# Reading a Nanobody Interface, Mutation by Mutation

The target is the PA domain of the E3 ubiquitin-protein ligase RNF133 from *Rattus norvegicus*.

Target sequence, numbered from its first residue: SSILKRVAGVVVPPEGKIQNACDPNTSFILPRNKEPWIALIERGGCAFTQKIKVASENGARGVIIYNFPGTGNQVFPMSHQAFEDIVVVMIGNVKGMEILHLI

Starting nanobody, also numbered sequentially: QVQLVESGGGLVQPGGSLRLSCAASGFTSSILESYWVRQAPGKGPEWLSHMDSDDGSTKYTDSVKGRFTISRDNAKNTLYLQMNSLKPDDTAVYYCVALIFGGRLILYWGQGTQVTVSS

In silico complex, binder last:
Amino acid sequence: SSILKRVAGVVVPPEGKIQNACDPNTSFILPRNKEPWIALIERGGCAFTQKIKVASENGARGVIIYNFPGTGNQVFPMSHQAFEDIVVVMIGNVKGMEILHLI
Amino acid sequence: QVQLVESGGGLVQPGGSLRLSCAASGFTSSILESYWVRQAPGKGPEWLSHMDSDDGSTKYTDSVKGRFTISRDNAKNTLYLQMNSLKPDDTAVYYCVALIFGGRLILYWGQGTQVTVSS
């Protein structure tokens, strides 16, 4: 499929205190009216593939992963940036926190 | 609404250069993050570079570091990717991607522009 073209969506973090989406039972407060959405997930606690799987199973059209607390705006390379039909992007921790304050 | 329109792709010989543009249109210029992504035939996506809208800092993946430069003209709401020392492996569709706030926080994609590097 054209999994990486024209993926647009509302940015949504995991519900609750834990933001890393490592728990298979992680939930998201989904947008109304089946709008496409992009998961915003904290790096750490498990492999990127687990975070992507959790987001995908919840219906996300893409994933933004922000770096660990204390890393400033550093972005680390991912070993794998695609999984099935879902787009994955990494950003710095500072930018992730700024985004969380906006939503 | 918000639209991202890429241009500047084409056919180029190895060792050549191209400059891609991504014009953002719509009202407010509340772009929080900007990215260039490419997808080569038969491969997964590669997130090449990003630019933080607040401090202007840039990051690049190792495969393009030193050869590609992301930049932005805030007056024109246009993101650029200067690509130098192009190789056949750089052949791909190139997309600009922006994280934009306009009441909601939304990730937008452009339509893509084809870059072909061939002798």
């Amino acid at each position: 499929s054209s999994i990486l073209k024209r993926v647009a969506g509302v940015v949504v973090p995991p519900e609750g205190k834990i933001q890393n989406a490592c728990d298979p039972n992680t939930s998201f407060i989904l947008p109304r009216n089946k709008e496409p959405w992009i998961a915003l997930i904290e790096r750490g606690g498990c492999a990127f593939t687990q975070k992507i799987k959790v987001a995908s199973e919840n219906g996300a059209r893409g994933v933004i992963i922000y770096n660990f607390p204390g890393t400033g705006n550093q972005v680390f390379p991912m070993s794998h940036q695609a999984f099935e039909d879902i787009v994955v992007v990494m950003i710095g921790n500072v930018k992730g926190m700024e985004i969380l304050h906006l939503i | 609404q918000v639209q991202l329109v890429e241009s500047g792709g084409g056919l180029v010989q190895p060792g050549g250069s191209l400059r891609l543009s991504c014009a953002a249109s719509g009202f407010t210029s509340s772009i929080l993050e900007s990215y260039w992504v490419r997808q080569a035939p038969g491969k997964g996506p590669e997130w090449l570079s990003h630019m933080d809208s607040d401090d202007g800092s840039t990051k690049y993946t190792d495969s393009v570091k030193g050869r590609f430069t992301i930049s932005r003209d805030n007056a024109k709401n246009t993101l650029y990717l200067q690509m130098n020392s192009l190789k056949p492996d750089d052949t791909a569709v190139y997309y600009c991607v922006a994280l934009i706030f306009g009441g909601r926080l939304i990730l937008y994609w452009g339509q893509g522009t084809q870059v072909t590097v061939s002798s």

Nothing here was measured in a laboratory: the structures were computed, and each effect was called from a structure prediction model's own judgement of the interface, so whether any of these designs really binds is unknown.

## 1. D54T, L99G, L105H

D54T, L99G and L105H, all within the binding region of the nanobody, were predicted together to disfavor binding to the target. The reference here was the starting nanobody, and it stayed the reference. In it, D54 in CDR2 formed a salt bridge with the target's K95, although the target's acidic E98 lay close by. In CDR3, L99 packed against the target's I99, while L105 paired backbone to backbone with V11 and packed against V11, I99 and I103. None of the three new residues could be placed with confidence. A likely reason is that the mutant gave up one charge and two nonpolar side chains that had partners on the target.

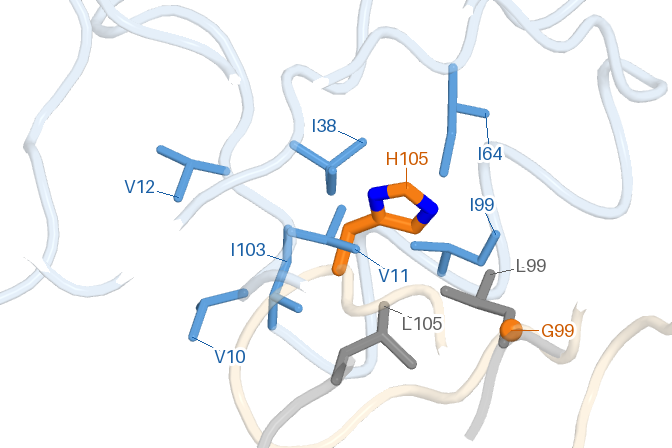
Close-up of L99G and L105H laid onto the earlier design's pose, near target residues V11, I99 and I103, with the old side chains gray, the new ones orange and the target's residues blue. Dashes in these pictures mark polar contacts in a single prediction; the text follows the consensus of the predictions, so the two can differ.

## 2. L32I, E33D, L105I

Should L32I, E33D and L105I be adopted, the model expected the target to be held far more tightly than by the starting nanobody. All three mutations were carried forward into a new reference. In CDR1, I32 kept the backbone hydrogen bond to the target's K95 and now packed against K95 instead of L102. Next to it, E33 had only packed against K95, whereas D33 formed a salt bridge with it. In CDR3, I105 kept its backbone pairing with V11 and its packing on V11 and I99, exchanging I103 for L102. The new pairing of opposite charges at K95 probably helped, but the three mutations were not separated.

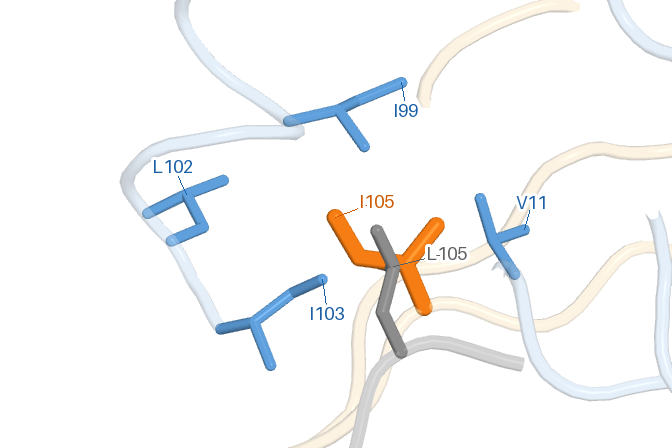
Close-up of L105I with target residues V11, I99, L102 and I103.

## 3. I32L, D33A, I105L

If the nanobody was given I32L, D33A and I105L, it would likely bind the target worse, according to the prediction. The reference was unchanged. The whole pose shifted. L32 lost the backbone hydrogen bond to the target's K95 and packed against K95 and I99. A33 made no steady contact where D33 had held K95 by a salt bridge. L105 now paired its backbone with the target's G9 rather than V11, and packed against V11, I38 and I64. The plainest inference is that alanine has no charge to offer K95, though the shift in pose blurs the comparison.

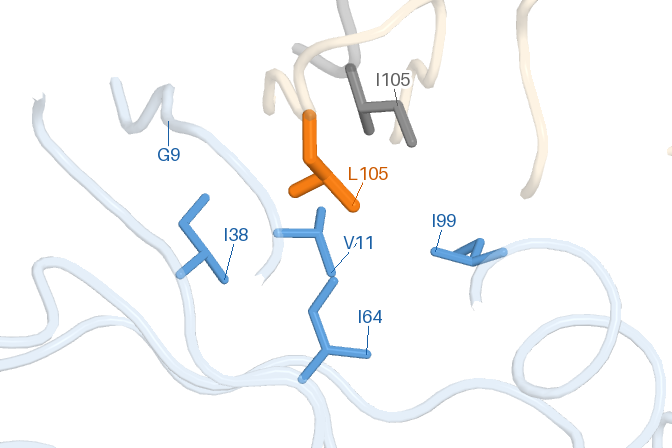
Close-up of I105L, with the old binder laid onto the new pose, near target residues G9, V11, I38 and I64.

## 4. I32E, I105V, L107G

For binding to the target, I32E, I105V and L107G were predicted to be strongly harmful in combination. The reference stood. E32 lost both the backbone hydrogen bond to the target's K95 and the packing against it, despite carrying the opposite charge. V105 held on to the contacts of I105 and added I103. At the end of CDR3, L107 had paired its backbone with the target's G9 and packed against I38; G107 kept the pairing but lost the packing. Glycine has no side chain to cover a nonpolar surface, which may be part of the cost.

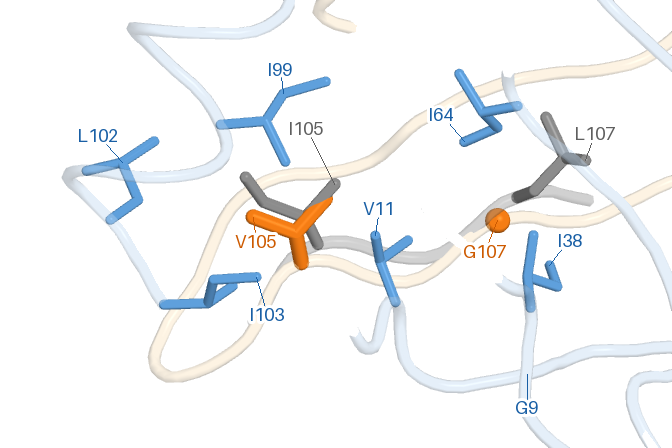
Close-up of I105V and L107G with target residues G9, V11, I38, I99 and L102.

## 5. I100T, I106D, L107I

The predicted affinity conferred by I100T, I106D and L107I together exceeded that of the reference. The mutant became the new reference, in a shifted pose. Residue 100, in CDR3, touched nothing steadily before or after. I106 had packed against the target's A8 and G9; D106 kept A8 and formed a salt bridge with R6. I107 paired its backbone with the target's V7 instead of G9, and packed against V87 and V89 instead of I38. An acid facing the basic R6 is a sensible match and may have contributed. In the new pose, I105 paired with G9 and packed against V11, I38 and I64.

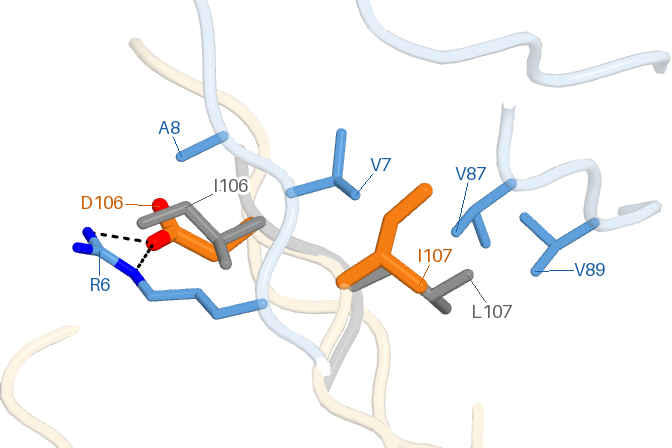
Close-up of I106D and L107I, with the old binder laid onto the new pose, near target residues R6, V7, A8, V87 and V89.

## 6. D33N, L99Y, Y108T

D33N, L99Y and Y108T, within the binding region of the nanobody, were predicted to disfavor binding to the target strongly. None was kept. In the shifted reference, D33 packed against the target's I91, L99 packed against V89, and Y108, near the end of CDR3, lay against I3 and R6. The mutant's new residues had no reliable placement, so their contacts cannot be read. Threonine is smaller than tyrosine and lacks its aromatic ring, so weaker cover over I3 and R6 is one plausible cause.

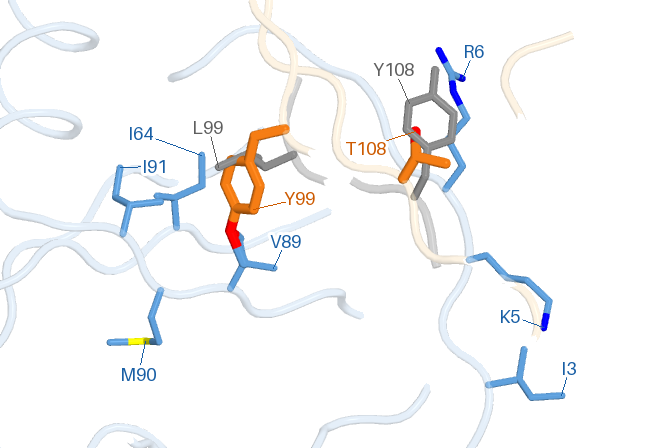
Close-up of L99Y and Y108T with target residues I3, R6, I64, V89 and I91.

## 7. D55Y, F101L, I105Q

Should D55Y, F101L and I105Q be adopted, the target was expected to be held far more weakly. The reference remained as before. In it, D55 in CDR2 made a hydrogen bond to the target's N73. F101 in CDR3 packed against V11, I99 and L102, and I105 packed against V11, I38 and I64 while pairing its backbone with G9. The model could not settle where the three replacements sat. A polar glutamine is poorly suited to the nonpolar surroundings of residue 105, which probably counted against the mutant.

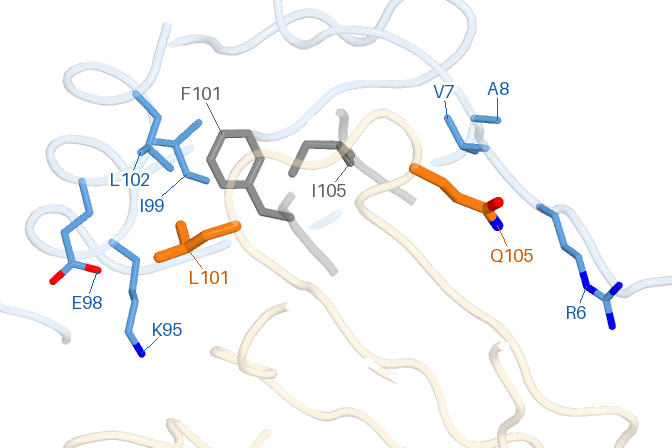
Close-up of F101L and I105Q with target residues R6, V7, A8, I99 and L102.

## 8. D33Y, D55Y, F101I

If the nanobody was given D33Y, D55Y and F101I, it would likely bind the target worse, by the model's estimate. The reference did not change. Y33 actually gained contacts: it packed against the target's V75, I91 and K95, and its side chain made a hydrogen bond to the backbone of G92. Against that, Y55 lost the hydrogen bond to N73, I101 kept only I99 of the three residues F101 had covered, and D52 in CDR2 lost its salt bridge with K95. Isoleucine is smaller than phenylalanine and not aromatic, which may explain the thinner contact at 101.

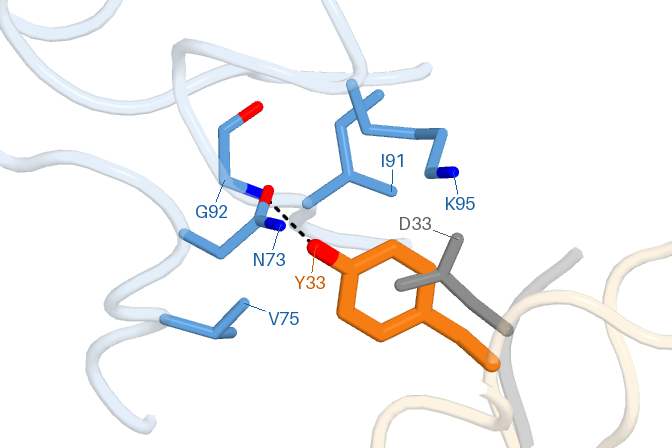
Close-up of D33Y with target residues N73, V75, I91, G92 and K95.

## 9. L99S, D106S, Y108S

For binding to the target, L99S, D106S and Y108S were predicted to be strongly harmful together. The mutant was set aside. The reference residues, all in CDR3, had each met a different part of the target: L99 packed against V89, D106 formed a salt bridge with R6 and packed against A8, and Y108 covered I3 and R6. The serines could not be positioned reliably. Serine is small and uncharged, so it can neither balance the charge of R6 nor cover as much surface as leucine or tyrosine, a reasonable inference for the loss.

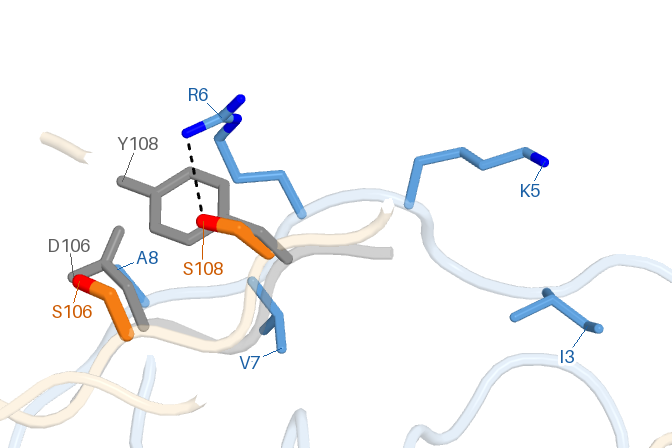
Close-up of D106S and Y108S with target residues I3, K5, R6, V7 and A8.

## 10. Y35R, D52Y, I105L

The predicted affinity conferred by Y35R, D52Y and I105L trailed that of the reference by a wide margin. The reference was retained. Y35, in CDR1, had packed against the target's V89 and M90, with its side chain hydrogen-bonded to the backbone of M90; R35 only grazed V89. D52 had bonded to N73 and formed a salt bridge with K95, but Y52 made just slight contact with V75. L105 still packed against I38 and I64, yet lost V11 and the backbone pairing with G9. Tyrosine has no charge with which to answer K95, a probable part of the loss.

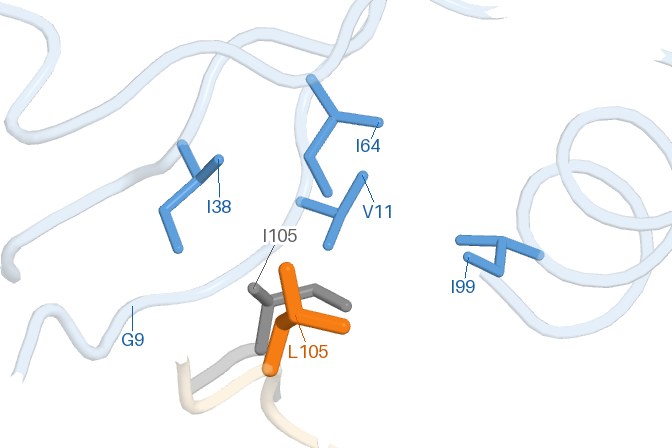
Close-up of I105L with target residues G9, V11, I38, I64 and I99.

## 11. Y35D, F101V, I105V

Y35D, F101V and I105V, within the binding region of the nanobody, were predicted to disfavor binding to the target by a large margin. Nothing was carried forward. D35 merely brushed the target's V89 and M90 and lost the hydrogen bond to the backbone of M90. V101 kept L102 but not V11 or I99. V105 kept V11 but not I38, I64 or the backbone pairing with G9. Valine is smaller than phenylalanine or isoleucine, so reduced nonpolar contact is a fair inference, alongside the poor fit of a charged residue at 35.

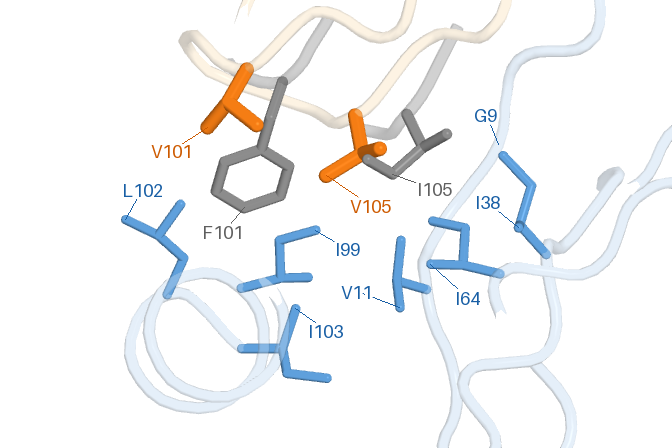
Close-up of F101V and I105V with target residues G9, V11, I38, I64 and L102.

## 12. S57G, D106N, I107V

Should S57G, D106N and I107V be adopted, the target was predicted to be held far more weakly. The reference was kept. S57 in CDR2 had only skimmed the target's N73, and G57 did not reach it. N106 replaced the salt bridge to R6 with a hydrogen bond and lost A8. V107 preserved the backbone pairing with V7 but no longer packed against V87 and V89. Asparagine is neutral, so the lost charge pairing with R6 may have mattered, as may the smaller side chain at 107.

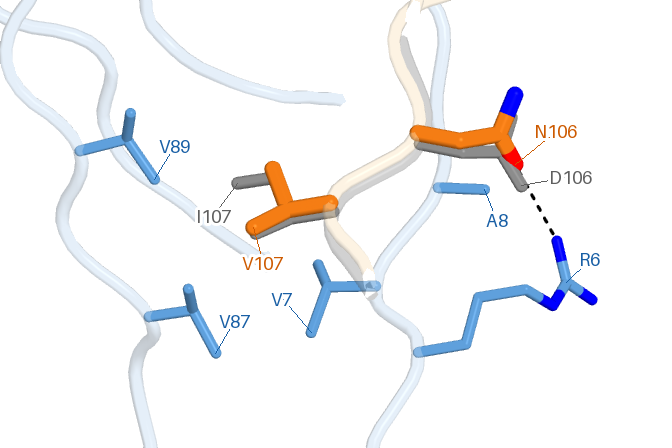
Close-up of D106N and I107V with target residues R6, V7, A8, V87 and V89.

## 13. S53I, D55S, G102D

If the nanobody was given S53I, D55S and G102D, it would likely bind the target better, according to the model. All three passed into a new reference. Their contacts changed little: residue 53 in CDR2 and residue 102 in CDR3 had no steady partner before or after, while S55 packed against the target's N73 in place of the hydrogen bond D55 had made. A few contacts elsewhere even disappeared, including that of D106 with A8. The contacts therefore do not explain the gain.

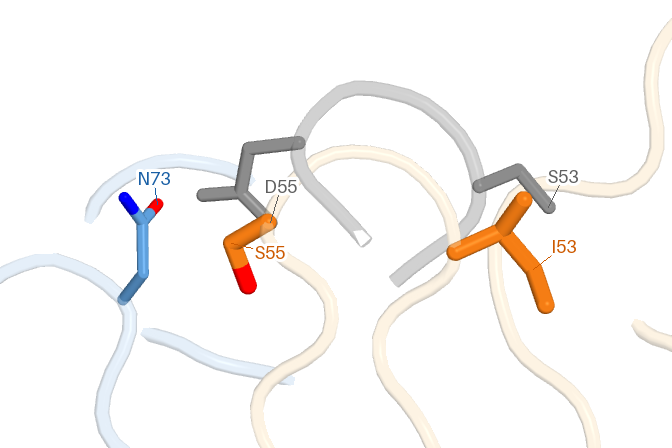
Close-up of S53I and D55S with target residue N73.

## 14. S34M, F101W, R104Y

For binding to the target, S34M, F101W and R104Y were predicted to be beneficial in combination. The mutant became the reference. M34, in CDR1, touched the target no more than S34 had. W101 packed against the same residues as F101: V11, I99, L102 and I103. Y104, in CDR3, kept the G9 and V10 contacts of R104 and added A8. In the framework, L4 gained a backbone hydrogen bond to S2 and packed against I3. An uncharged aromatic side chain seems better matched than arginine to the nonpolar strip at A8, G9 and V10, though the trial did not isolate it.

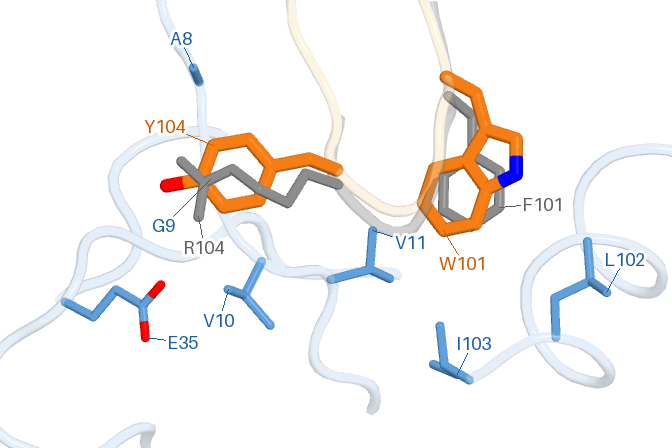
Close-up of F101W and R104Y with target residues A8, G9, V10, V11, L102 and I103.

## 15. D52Q, D54E, I105M

The predicted affinity conferred by D52Q, D54E and I105M trailed that of the reference by a large amount. The reference held its place. Q52 bonded to and packed against the target's N73 but lost the salt bridge D52 had made with K95. E54 lost even the faint contact D54 had with K95. M105 kept every contact of I105. Elsewhere, I32 lost its backbone hydrogen bond to K95 and D33 its salt bridge. Glutamine is uncharged, so the weakened hold on K95 is the likeliest explanation.

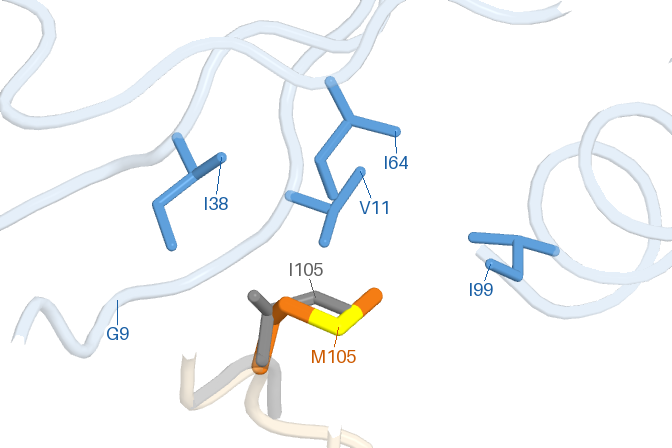
Close-up of I105M with target residues G9, V11, I38, I64 and I99.

## 16. I32V, Y35K, Y108F

I32V, Y35K and Y108F, within the binding region of the nanobody, were predicted to disfavor binding to the target strongly. The reference was untouched. V32 lost the backbone hydrogen bond to the target's K95 and only skimmed that residue. K35 kept a side-chain hydrogen bond to the backbone of M90 and packing on V89, but no longer packed against M90. F108 covered I3 and R6 just as Y108 had. D33 also lost its salt bridge with K95. A charged lysine beside nonpolar V89 and M90 is a plausible liability.

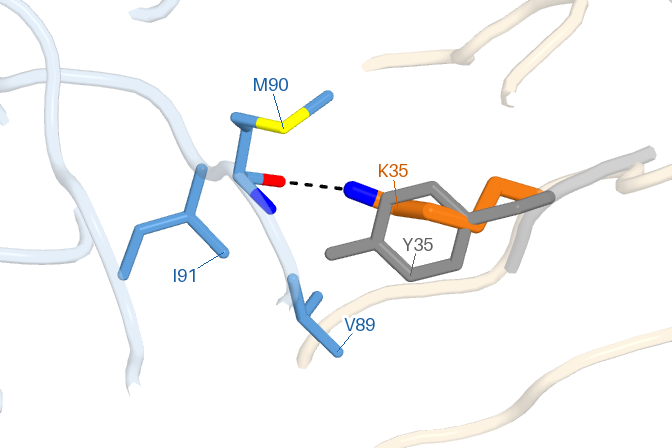
Close-up of Y35K with target residues V89, M90 and I91.

## 17. D33Y, I107Y, Y108E

Should D33Y, I107Y and Y108E be adopted, the target was expected to be held far more weakly. The mutant was not retained. The reference had D33 in a salt bridge with the target's K95, I107 paired by its backbone with V7 and packed against V87 and V89, and Y108 against I3 and R6. No dependable position emerged for any of the new residues. Tyrosine at 33 cannot replace the charge that met K95, and at 107 it is much bulkier than isoleucine; either might have contributed.

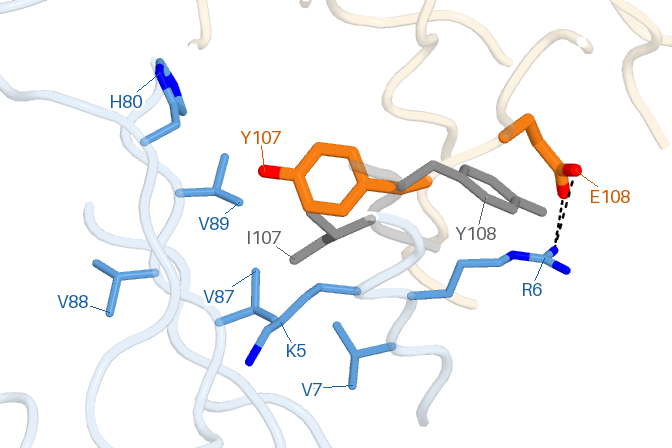
Close-up of I107Y and Y108E with target residues K5, R6, V7, V87 and V89.

## 18. S57T, Y104T, Y108E

If the nanobody was given S57T, Y104T and Y108E, it would likely bind the target worse, the model predicted. The reference was again unchanged. S57 had packed against the target's N73, while T57 lightly touched N73, Q74 and V75. T104 kept V10 but lost A8 and G9. E108 gained a salt bridge with R6 yet gave up I3. The backbone hydrogen bonds of I32 to K95 and of L4 to S2 also went. Threonine is smaller than tyrosine and not aromatic, which fits the reduced contact at 104.

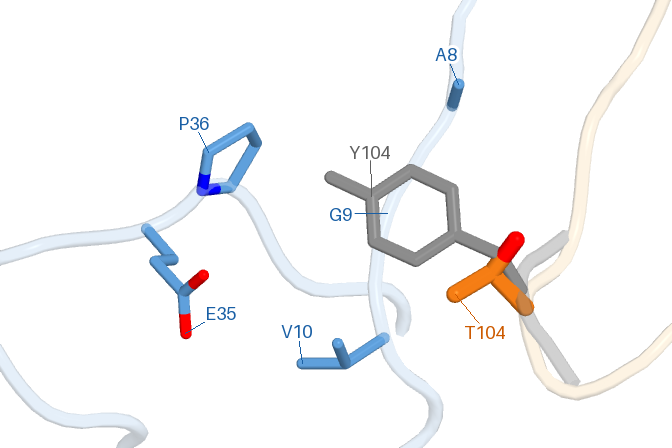
Close-up of Y104T with target residues A8, G9, V10, E35 and P36.

## The best design and what the target wants

The overall best was the mutant from trial 14, predicted to bind far better than the starting nanobody: QVQLVESGGGLVQPGGSLRLSCAASGFTSSIIDMYWVRQAPGKGPEWLSHMDIDSGSTKYTDSVKGRFTISRDNAKNTLYLQMNSLKPDDTAVYYCVALTWDGYIDIYWGQGTQVTVSS

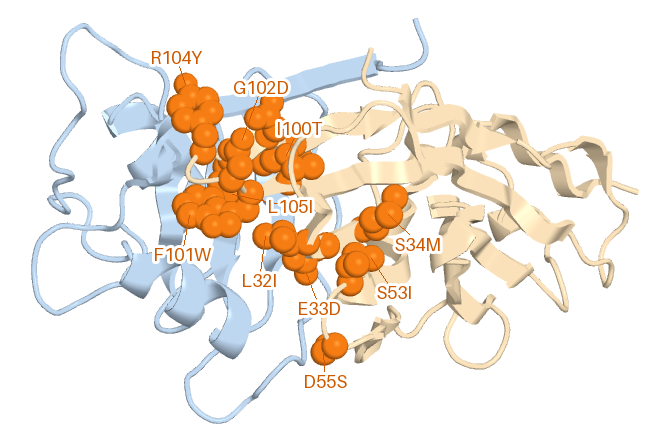
The whole final complex, with the target pale blue, the binder pale orange and the side chains that differ from the start shown as orange spheres.

Mutations always came in threes, so these lessons describe what the predictions favor, not proven effects of single residues.

The target's K95 favors acids on the binder. D33 and D52 both meet it in the best design, and every replacement of either appeared in a losing mutant, even Y33 with its extra contacts. Residue 32 seems to want a nonpolar side chain that preserves its backbone hydrogen bond to K95; glutamate there made no steady contact.

The target's R6 favors D106, since serine and asparagine both came with large losses. Y108 covers R6 and I3. Phenylalanine kept that packing, whereas glutamate's salt bridge did not rescue its mutants.

The nonpolar surface formed by V11, I38, I64, I99, L102 and I103 favors a large aromatic residue at 101 and a nonpolar one at 105. Leucine, isoleucine and valine at 101 all sat in losing mutants. At 105, glutamine and histidine look unsuitable, while methionine kept every contact, so its own effect is unclear. I107 suits V87 and V89, and Y35 suits V89 and M90; arginine, aspartate and lysine at 35 all accompanied large losses. Y104 suits A8, G9 and V10 better than threonine appears to.

What to avoid, then, is removing the acids near K95 and R6, placing charge at 35, or shrinking the side chains at 101, 104 and 107. Positions 34, 53, 100 and 102 made no steady contact, and their part in the predicted gains remains open.